A lysine near the end of a helix marked the centre of the site that an antibody Fv was modelled to bind on the small ubiquitin-related modifier (SUMO) of Byttnerioideae. All structures were computed, and every statement about binding came from a prediction for the interface, not from a measurement.

Target sequence: MSSSLAKYLPNARVRITIKNQDGQEAYYQMKRTTPLRKLMNAHCSKYSFEPNTVAFLFDGRRLNEDETPEQVKMEDEEEIDCMIHQVGGYGVHSA

Starting design: VH: EVQLVQSGAEVKKPGSSVKVSCKASGGTFNNYEISWVRQAPGQGLEWMGGYDFLFEVTNYAQKFQGRVTITADESTSTAYMELSSLRSEDTAVYYCARAPLYDLRYLKNLEGRFDYWGQGTLVTVSS VL: DIQMTQSPSSLSASVGDRVTITCRASQSVSNLLNWYQQKPGKAPKLLIYDASSLQSGVPSRFSGSGSGTDFTLTISSLQPEDFATYYCQQRYGGSYTFGQGTKLEIK

Here is the predicted structure of the unmutated complex.
């Protein structure tokens, strides 16, 4: 079975890299049918981010936490950007 | 009391794969991770990645993400680590280790605090 | 990855000595730094977590201090069972890394 068809198997998994604004990266794998909320919560837990203060972007589009990798059509080894909310509209003045 | 029991020693040829199991017993809650840490003979400890039973997500060290697959069977509290394309430098003792994830009472991250360890599994890759 | 560097790589000491081992991180890890003891043929054992918190069942002669990039493990009065290799480990962010180890030998 070719690699392009493997994503249709039950419990197929996808590898995802999350990049923070400071250049740090984390490497994950999850089931393609698992809500991205679980990945977002795991990442926020690792970096002590408050979930309401960050956004997760895929191809420049903000991900909804209820979406799954399958629904967003993520392929293997895709990248997600984790962006921290700007404070006061001037990012260099944050505490 | 939590115990982590690993599968037995393996002897492998270069280019093959190995799959090591780690069964957690004595614990009944899914608020923990099982990580894999290896130690080559006479060398230090090297984290490879881990499975988070609460969030159902695997996290990998960058060095290993192309060769390691970490999975789990949540119904049996068993984690698995499969390392492919084995080389002689992969000869090591492979440990599984447990960390608590999250203290829900205080909303505190506990990840990476490896408080229980398996007995280790020697994998020998002979060329 | 955050690199962890221990000093010294090895040392010799006598029973009753005060021993200090240091660990330096390549960037701040806040207080998210653990210490482990490992004896030959055995799995590591957690001693200190989050820089200074003593793990349950660990003797009070073990203590840890530091934050940011510089951390210290201290054994106040060395006992025969303390001869082992000691590792620091950071738990900040997406990847855990260990120091290279400090081997503590009997003099």
């Amino acid at each position: 079975m070719s690699s392009s068809l493997a994503k249709y198997l039950p419990n197929a998994r996808v590898r995802i890299t999350i990049k923070n604004q400071d250049g740090q990266e984390a490497y994950y794998q999850m089931k393609r049918t698992t809500p991205l909320r679980k990945l977002m919560n795991a990442h926020c837990s690792k970096y002590s981010f408050e979930p309401n203060t960050v956004a997760f972007l895929f191809d420049g589009r903000r991900l909804n936490e209820d979406e799954t990798p399958e629904q967003v059509k993520m392929e293997d080894e895709e990248e997600i950007d984790c962006m921290i909310h700007q404070v006061g509209g001037y990012g260099v003045h944050s505490a | 009391e939590v115990q982590l029991v690993q599968s037995g020693a393996e002897v492998k040829k270069p280019g093959s794969s190995v799959k090591v199991s780690c069964k957690a017993s004595g614990g009944t809650f899914n608020n923990y991770e099982i990580s894999w840490v290896r130690q080559a003979p006479g060398q230090g400890l090297e984290w490879m990645g881990g499975y988070d039973f609460l969030f159902e997500v695997t996290n990998y060290a960058q060095k290993f993400q192309g060769r390691v697959t970490i999975t789990a069977d949540e119904s049996t509290s068993t984690a698995y680590m499969e390392l492919s394309s084995l080389r002689s430098e992969d000869t090591a003792v492979y440990y599984c280790a447990r960390a608590p994830l999250y203290d829900l009472r205080y909303l505190k991250n506990l990840e990476g605090r490896f408080d229980y360890w398996g007995q280790g599994t020697l994998v020998t890759v002979s060329s | 990855d955050i690199q962890m560097t221990q000093s010294p790589s090895s040392l010799s000491a006598s029973v009753g000595d005060r021993v200090t081992i240091t660990c330096r991180a390549s960037q701040s890890v806040s207080n998210l730094l653990n210490w482990y003891q490992q004896k030959p043929g055995k799995a590591p054992k957690l001693l200190i977590y989050d820089a200074s918190s003593l793990q349950s069942g660990v003797p009070s002669r073990f203590s840890g201090s530091g934050s940011g990039t510089d951390f210290t493990l201290t054994i106040s009065s060395l006992q025969p069972e303390d001869f082992a290799t000691y590792y620091c480990q950071q738990r900040y962010g997406g990847s855990y890394t260990f120091g290279q180890g400090t081997k503590l030998e009997i003099k």

Binder residues carry the prefix VH or VL, and unprefixed residues belong to the target. Numbering is sequential along each chain and follows no antibody scheme.

In the starting model, that lysine, K46, formed a salt bridge with VH E111 in CDR-H3 and hydrogen bonds with VH N59 in CDR-H2 and VL Y96 in CDR-L3. Alongside, the backbone of VH T58 and VH Y60 paired with a target strand at Q29 and Y27. Each trial was built on and compared with the reference, the best design so far, which was initially the starting design.

Trial 1 introduced VH V57K at a CDR-H2 valine that rested against Y28 and L39. The binder with this mutation was predicted to underperform the reference by a wide margin and was discarded. It could not be placed reliably on the target. The valine had occupied a hydrophobic patch between strand and helix, where burying a long, charged side chain was probably costly.

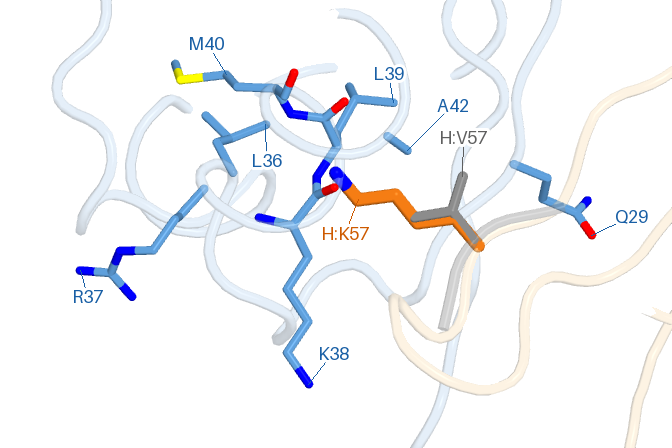
VH V57K is overlaid on the reference pose near Q29, K38, L39 and A42, with the old side chain in gray, the new one in orange and target residues in blue. Throughout, dashed lines are the polar contacts of just the one model drawn; the text counts only contacts that most of the models share.

Trial 2 combined VH E56R with VL G94N. The glutamate had formed a salt bridge with K38, and the glycine backbone a hydrogen bond with Y47. Predicted binding went down sharply, and the pair was dropped. No dependable pose emerged. Repulsion between arginine and K38 and crowding at the glycine site were both plausible, but could not be separated.

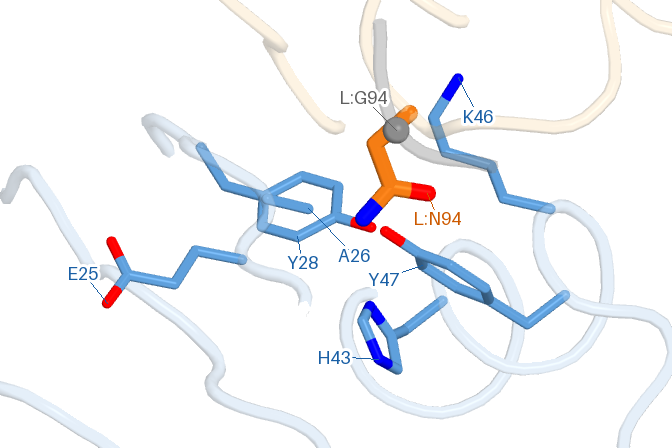
VL G94N is overlaid on the reference pose near A26, Y28, K46 and Y47.

Trial 3 tested VL G94W alone, replacing the same Y47-bonded glycine. The variant was expected to be much less able to bind the target and was not kept. The tryptophan lay against A26, the bond to Y47 disappeared, and VH N59 lost its hydrogen bonds to K46 and the Y27 backbone. A bulky ring here apparently disturbed the neighbouring polar network.

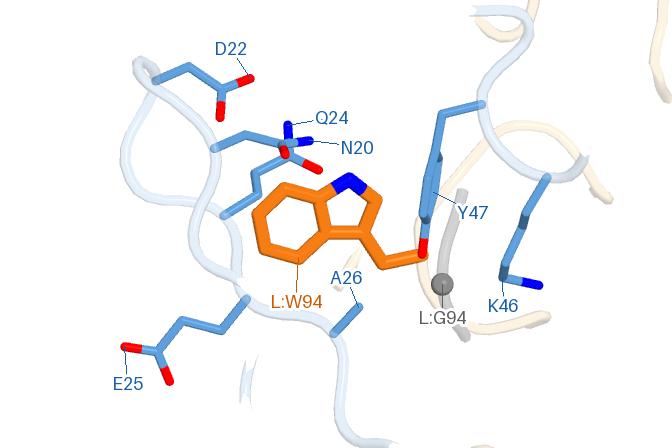
VL G94W is shown with Q24, A26, K46 and Y47.

Trial 4 paired VH E56Y, at the salt-bridge partner of K38, with VH N109T, at a CDR-H3 asparagine that lay against S45 and hydrogen-bonded to its backbone and side chain. This binder was computed to fall far short of the reference and was set aside. Its placement was uncertain. Tyrosine lacks the negative charge and threonine the reach of the amide, so either could have contributed.

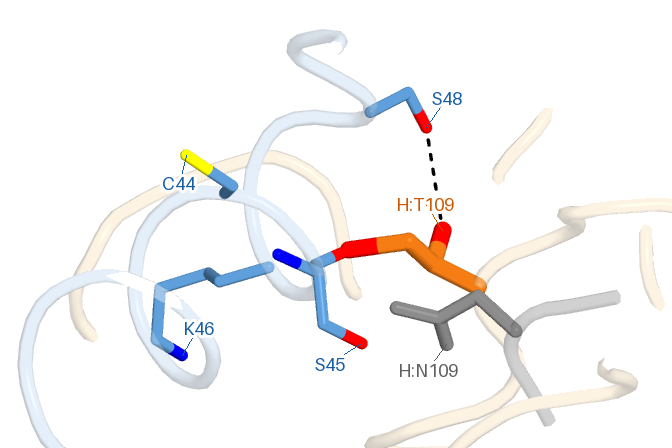
VH N109T is shown with C44, S45, K46 and S48.

Trial 5 made VH N59K and VL G93A. The asparagine had contacted Y28 and hydrogen-bonded to K46 and the Y27 backbone, whereas the glycine only grazed K46 and Y47. Modelled binding went down, and neither mutation was retained. The new lysine kept only the Y28 contact, and the alanine had no persistent partner. The VH E111–K46 salt bridge, VL G94–Y47 bond and VH V57–Y28 contact were also lost. A positive charge beside K46 was a plausible cause, although the alanine could not be excluded.

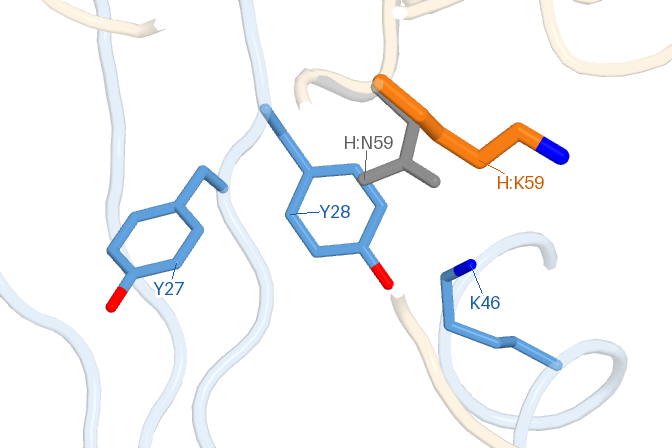
VH N59K is shown with Y27, Y28 and K46.

Trial 6 introduced VH F55P where the phenylalanine lay along the helix at N41, A42 and S45. The mutation was predicted to leave the binder far less able to bind and was rejected. Proline touched K38 and A42, and the VH E111–K46 salt bridge was lost. Its constrained backbone may have distorted CDR-H2, while its small ring covered less of the helix.

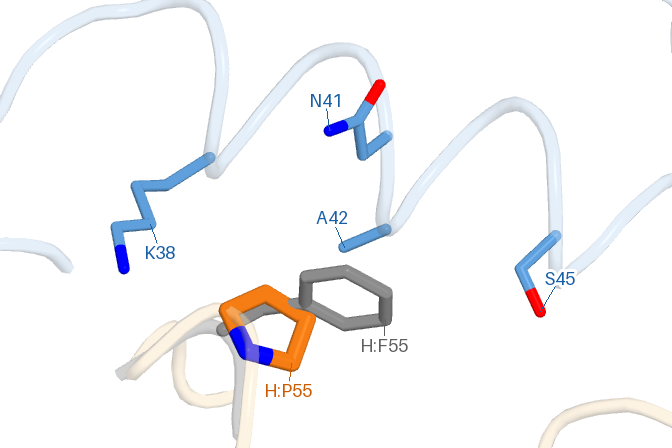
VH F55P is shown with K38, N41, A42 and S45.

Trial 7 joined VH E56L, again at the partner of K38, to VH Y102F, at a CDR-H3 tyrosine in marginal contact with S45. In the prediction, this binder greatly underperformed the reference, which stayed in place. No reliable complex was obtained. A hydrophobic leucine beside K38 seemed the more disruptive change, but loss of the tyrosine hydroxyl was not tested separately.

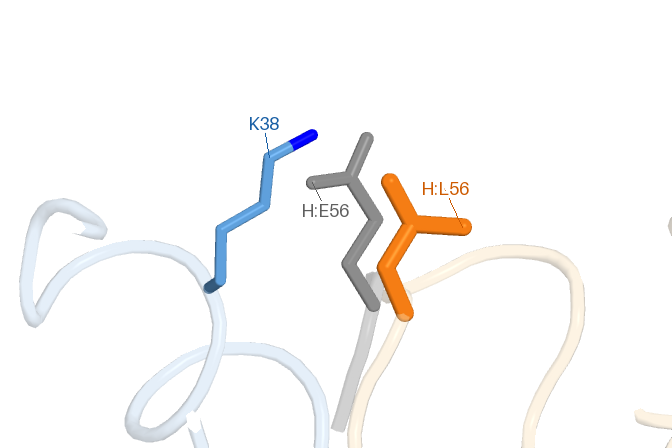
VH E56L is shown with K38.

Trial 8 altered adjacent CDR-L3 glycines through VL G93A and VL G94E. The first had skimmed K46 and Y47, and the second had bonded to Y47 through its backbone. Computed binding dropped steeply, and both were discarded. The model did not settle on a pose. Side chains may have restricted a loop that relied on the flexibility and small size of glycine.

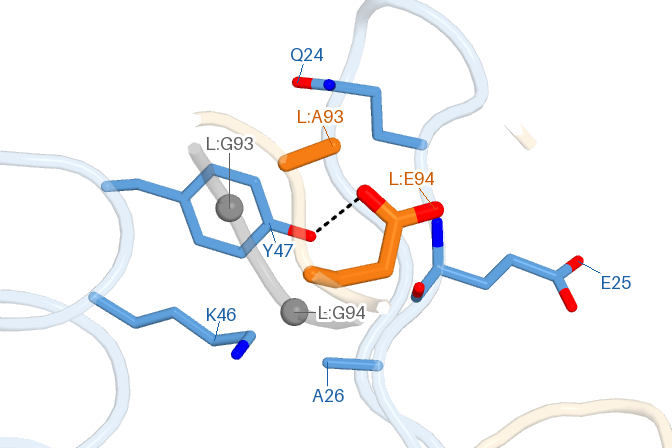
VL G93A and VL G94E are shown with Q24, A26, K46 and Y47.

Trial 9 placed VH R113Y at a CDR-H3 position with no persistent target contact. The variant was expected to be about as able to bind as the reference, which was retained. Tyrosine likewise found no partner. VH E111 came against S45 and lost its salt bridge to K46, while VH V57 lost contact with Y28, suggesting that neither lost interaction was indispensable.

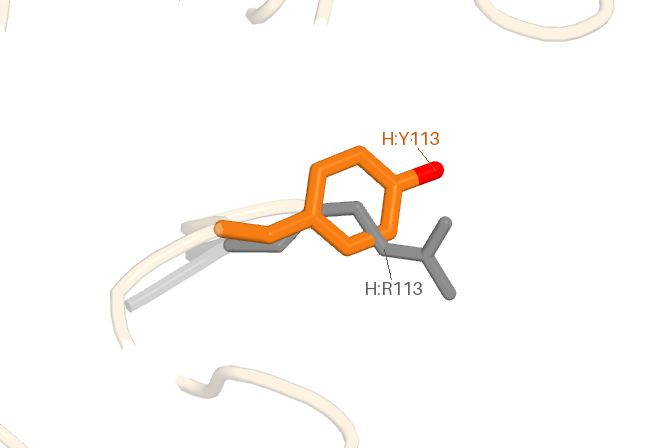
VH R113Y is shown with no target residue near enough to be drawn.

Trial 10 tested VL G93T at the glycine that lightly touched K46 and Y47. The binder with this mutation roughly matched the reference in predicted binding and was not adopted. Threonine brushed Q24 and Y47, while the VL G94–Y47 bond and the bond from VH N109 to the S45 side chain were lost. This position appeared to have room for a small side chain.

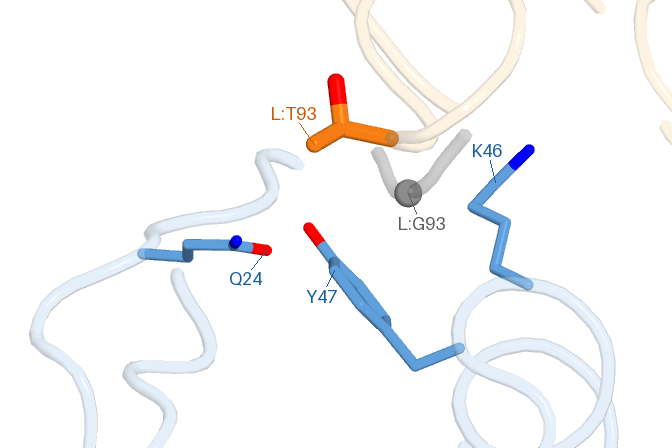
VL G93T is shown with Q24, K46 and Y47.

Trial 11 introduced VH T58V at a threonine that leaned on Q29 and paired with it backbone to backbone. Predicted binding essentially stayed put, as did the reference. Valine preserved the backbone hydrogen bond, though not the packing. Because the two residues have nearly the same shape, the hydroxyl probably contributed little.

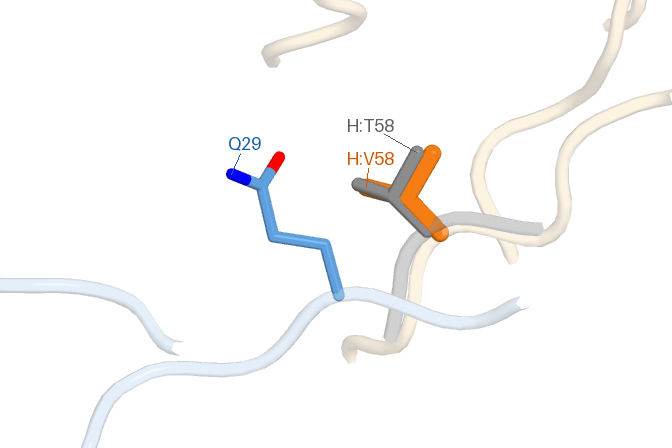
VH T58V is shown with Q29.

Trial 12 combined VH T58V with VL G94Y, at residues whose backbones bonded to Q29 and Y47, respectively. The variant was modelled as less able to bind and was dropped. Valine kept both the bond and the packing with Q29. Tyrosine gave up Y47, spread across A26, Y27, Y28 and K46, and hydrogen-bonded to the Y27 backbone, while VH N59 lost its bonds to that backbone and to K46. Since VH T58V alone had been neutral, the tyrosine was the likely cause, seemingly gaining its contacts at the expense of VH N59.

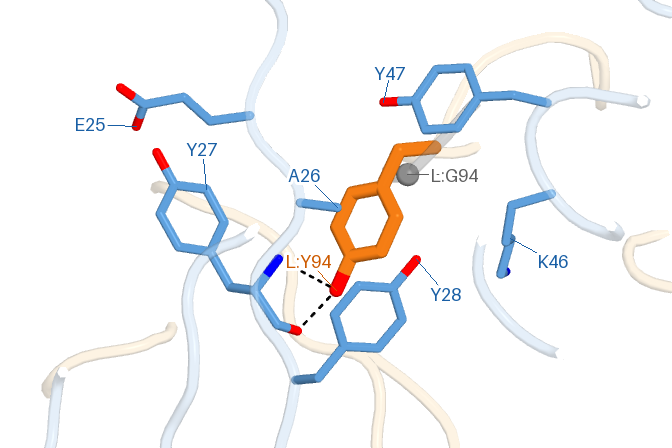
VL G94Y is shown with A26, Y27, Y28, K46 and Y47.

Trial 13 made VH T58Q at the threonine paired with Q29. This binder was predicted to underperform the reference and was not kept. Glutamine retained the backbone bond and the packing, so the contacts did not explain the result. One possibility was that β-branched residues, such as threonine and valine, better supported the extended backbone needed for strand pairing.

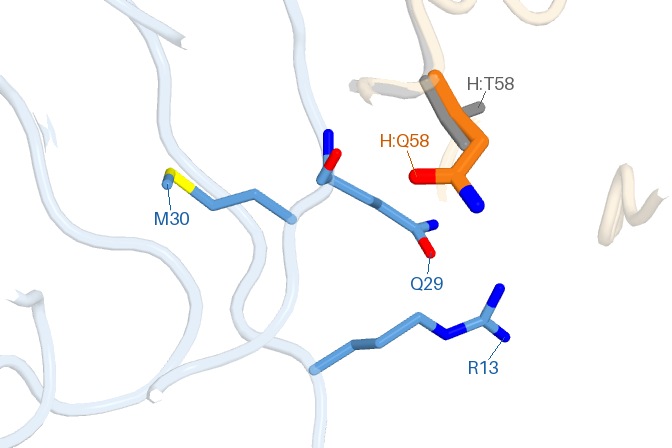
VH T58Q is shown with R13, Q29 and M30.

Trial 14 introduced VH L101I at a CDR-H3 leucine that made no lasting contact with the target. Computed binding went up, and the variant became the reference. Isoleucine only just reached S45, while VL Y92 gained contact with Q24 and VH V57 lost contact with Y28. So faint a direct contact suggested an indirect effect, perhaps a change in how CDR-H3 sat against VL.

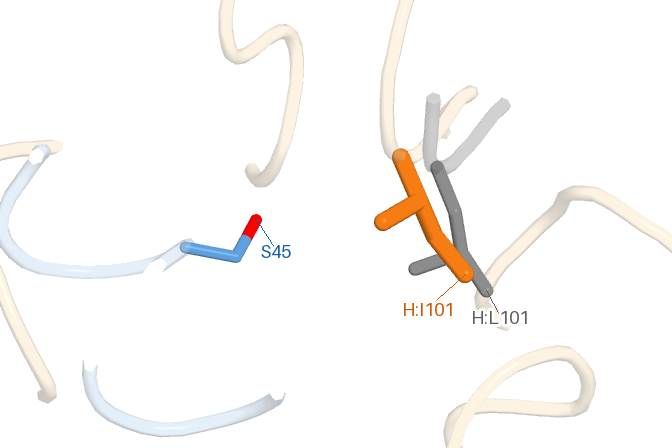
VH L101I is shown with S45.

Trial 15, now on the VH L101I background, shortened the salt-bridge partner of K38 through VH E56D. The mutation was expected to leave the binder less able to bind and was not retained. Aspartate formed salt bridges with R13 and K31 instead. VH V57 and VH N109 gained packing with Y28 and S45, respectively, but VH Y60 lost its hydrogen bond to Q29. Charge alone thus seemed insufficient, and side-chain length probably influenced the seating of the loop.

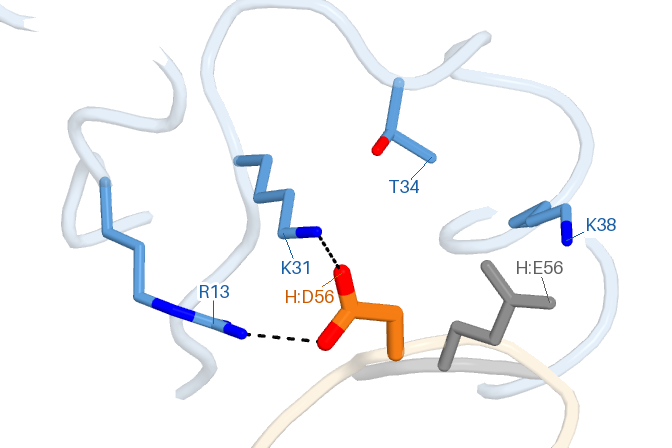
VH E56D is shown with R13, K31, T34 and K38.

Trial 16 paired VH E56Y with VH N109L, replacing the glutamate that bridged to K38 and the asparagine that hydrogen-bonded to S45. The binder was predicted to underperform the reference severely and was discarded. No trustworthy pose was found. Both mutations removed polar groups that had faced the helix, and their shares in the result remained unresolved.

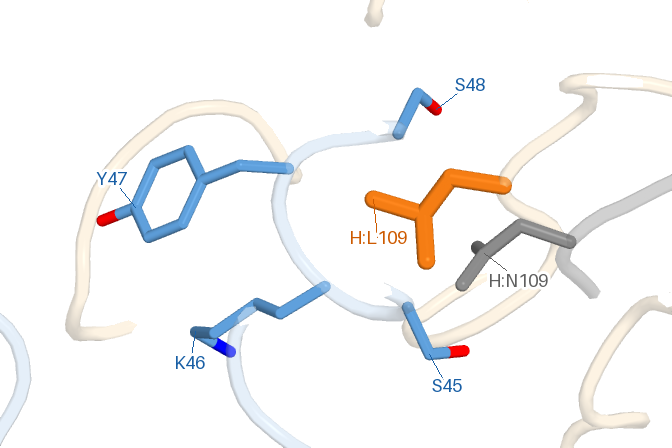
VH N109L is shown with S45, K46, Y47 and S48.

Trial 17 combined VH F55E with VL S30G. The phenylalanine had covered N41, A42 and S45, whereas the CDR-L1 serine had no regular target contact. Predicted binding went up, and both mutations entered the reference. Glutamate lay against K38, N41 and A42, and the glycine remained without a partner. The VH L54 backbone gained a hydrogen bond to K38 and VH V57 regained Y28, while the VH E56–K38 salt bridge and the bond from VH N109 to the S45 side chain were lost. A flexible acidic residue may have suited the surroundings of K38, but neither mutation was tested alone.

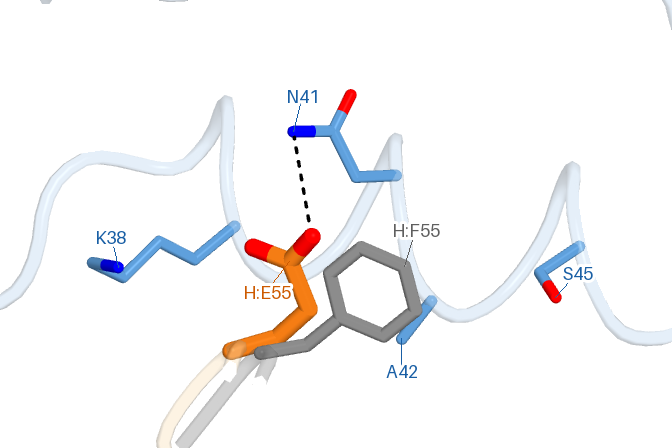
VH F55E is shown with K38, N41, A42 and S45.

The best design overall carried VH F55E, VH L101I and VL S30G. It was predicted to bind far better than the starting design, and its interface was modelled with confidence.

Final design: VH: EVQLVQSGAEVKKPGSSVKVSCKASGGTFNNYEISWVRQAPGQGLEWMGGYDFLEEVTNYAQKFQGRVTITADESTSTAYMELSSLRSEDTAVYYCARAPIYDLRYLKNLEGRFDYWGQGTLVTVSS VL: DIQMTQSPSSLSASVGDRVTITCRASQSVGNLLNWYQQKPGKAPKLLIYDASSLQSGVPSRFSGSGSGTDFTLTISSLQPEDFATYYCQQRYGGSYTFGQGTKLEIK

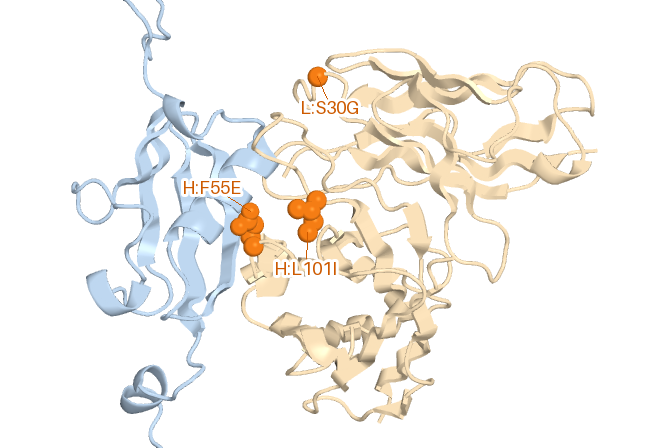
The whole final complex is shown with the target in pale blue, the binder in pale orange and the side chains that differ from the start as orange spheres.

Taken together, the predictions favored a binder that paired with the Y27–Q29 strand and surrounded K46 with polar groups. VH T58 and VH Y60 supplied the backbone pairing, with a β-branched residue preferred at VH position 58, and the framework residues VH Q62, VH Q65 and VH V68 extended the interface over Y27 and R15. The neutral amide of VH N59 linked the strand to K46, which also met the carboxylate of VH E111 and the hydroxyl of VL Y96. Nearby, VH N109 hydrogen-bonded to the S45 backbone and S48, and VL Y92 lay against Q24 and Y47.

Around this core, the predictions favored a small hydrophobic residue at VH position 57, glycine at VL position 94 and isoleucine at VH position 101. Glutamate was preferred to aspartate at VH position 56, even though its salt bridge was absent from the final model, and was also accommodated at VH position 55 in the company of VL S30G. The predictions disfavored lysine in the Y28–L39 patch, proline at VH position 55 and aromatic bulk at VL position 94, even when it added contacts. On the weaker evidence of paired mutations, they also argued against removing the negative charge at VH position 56 or placing a positive one beside K46.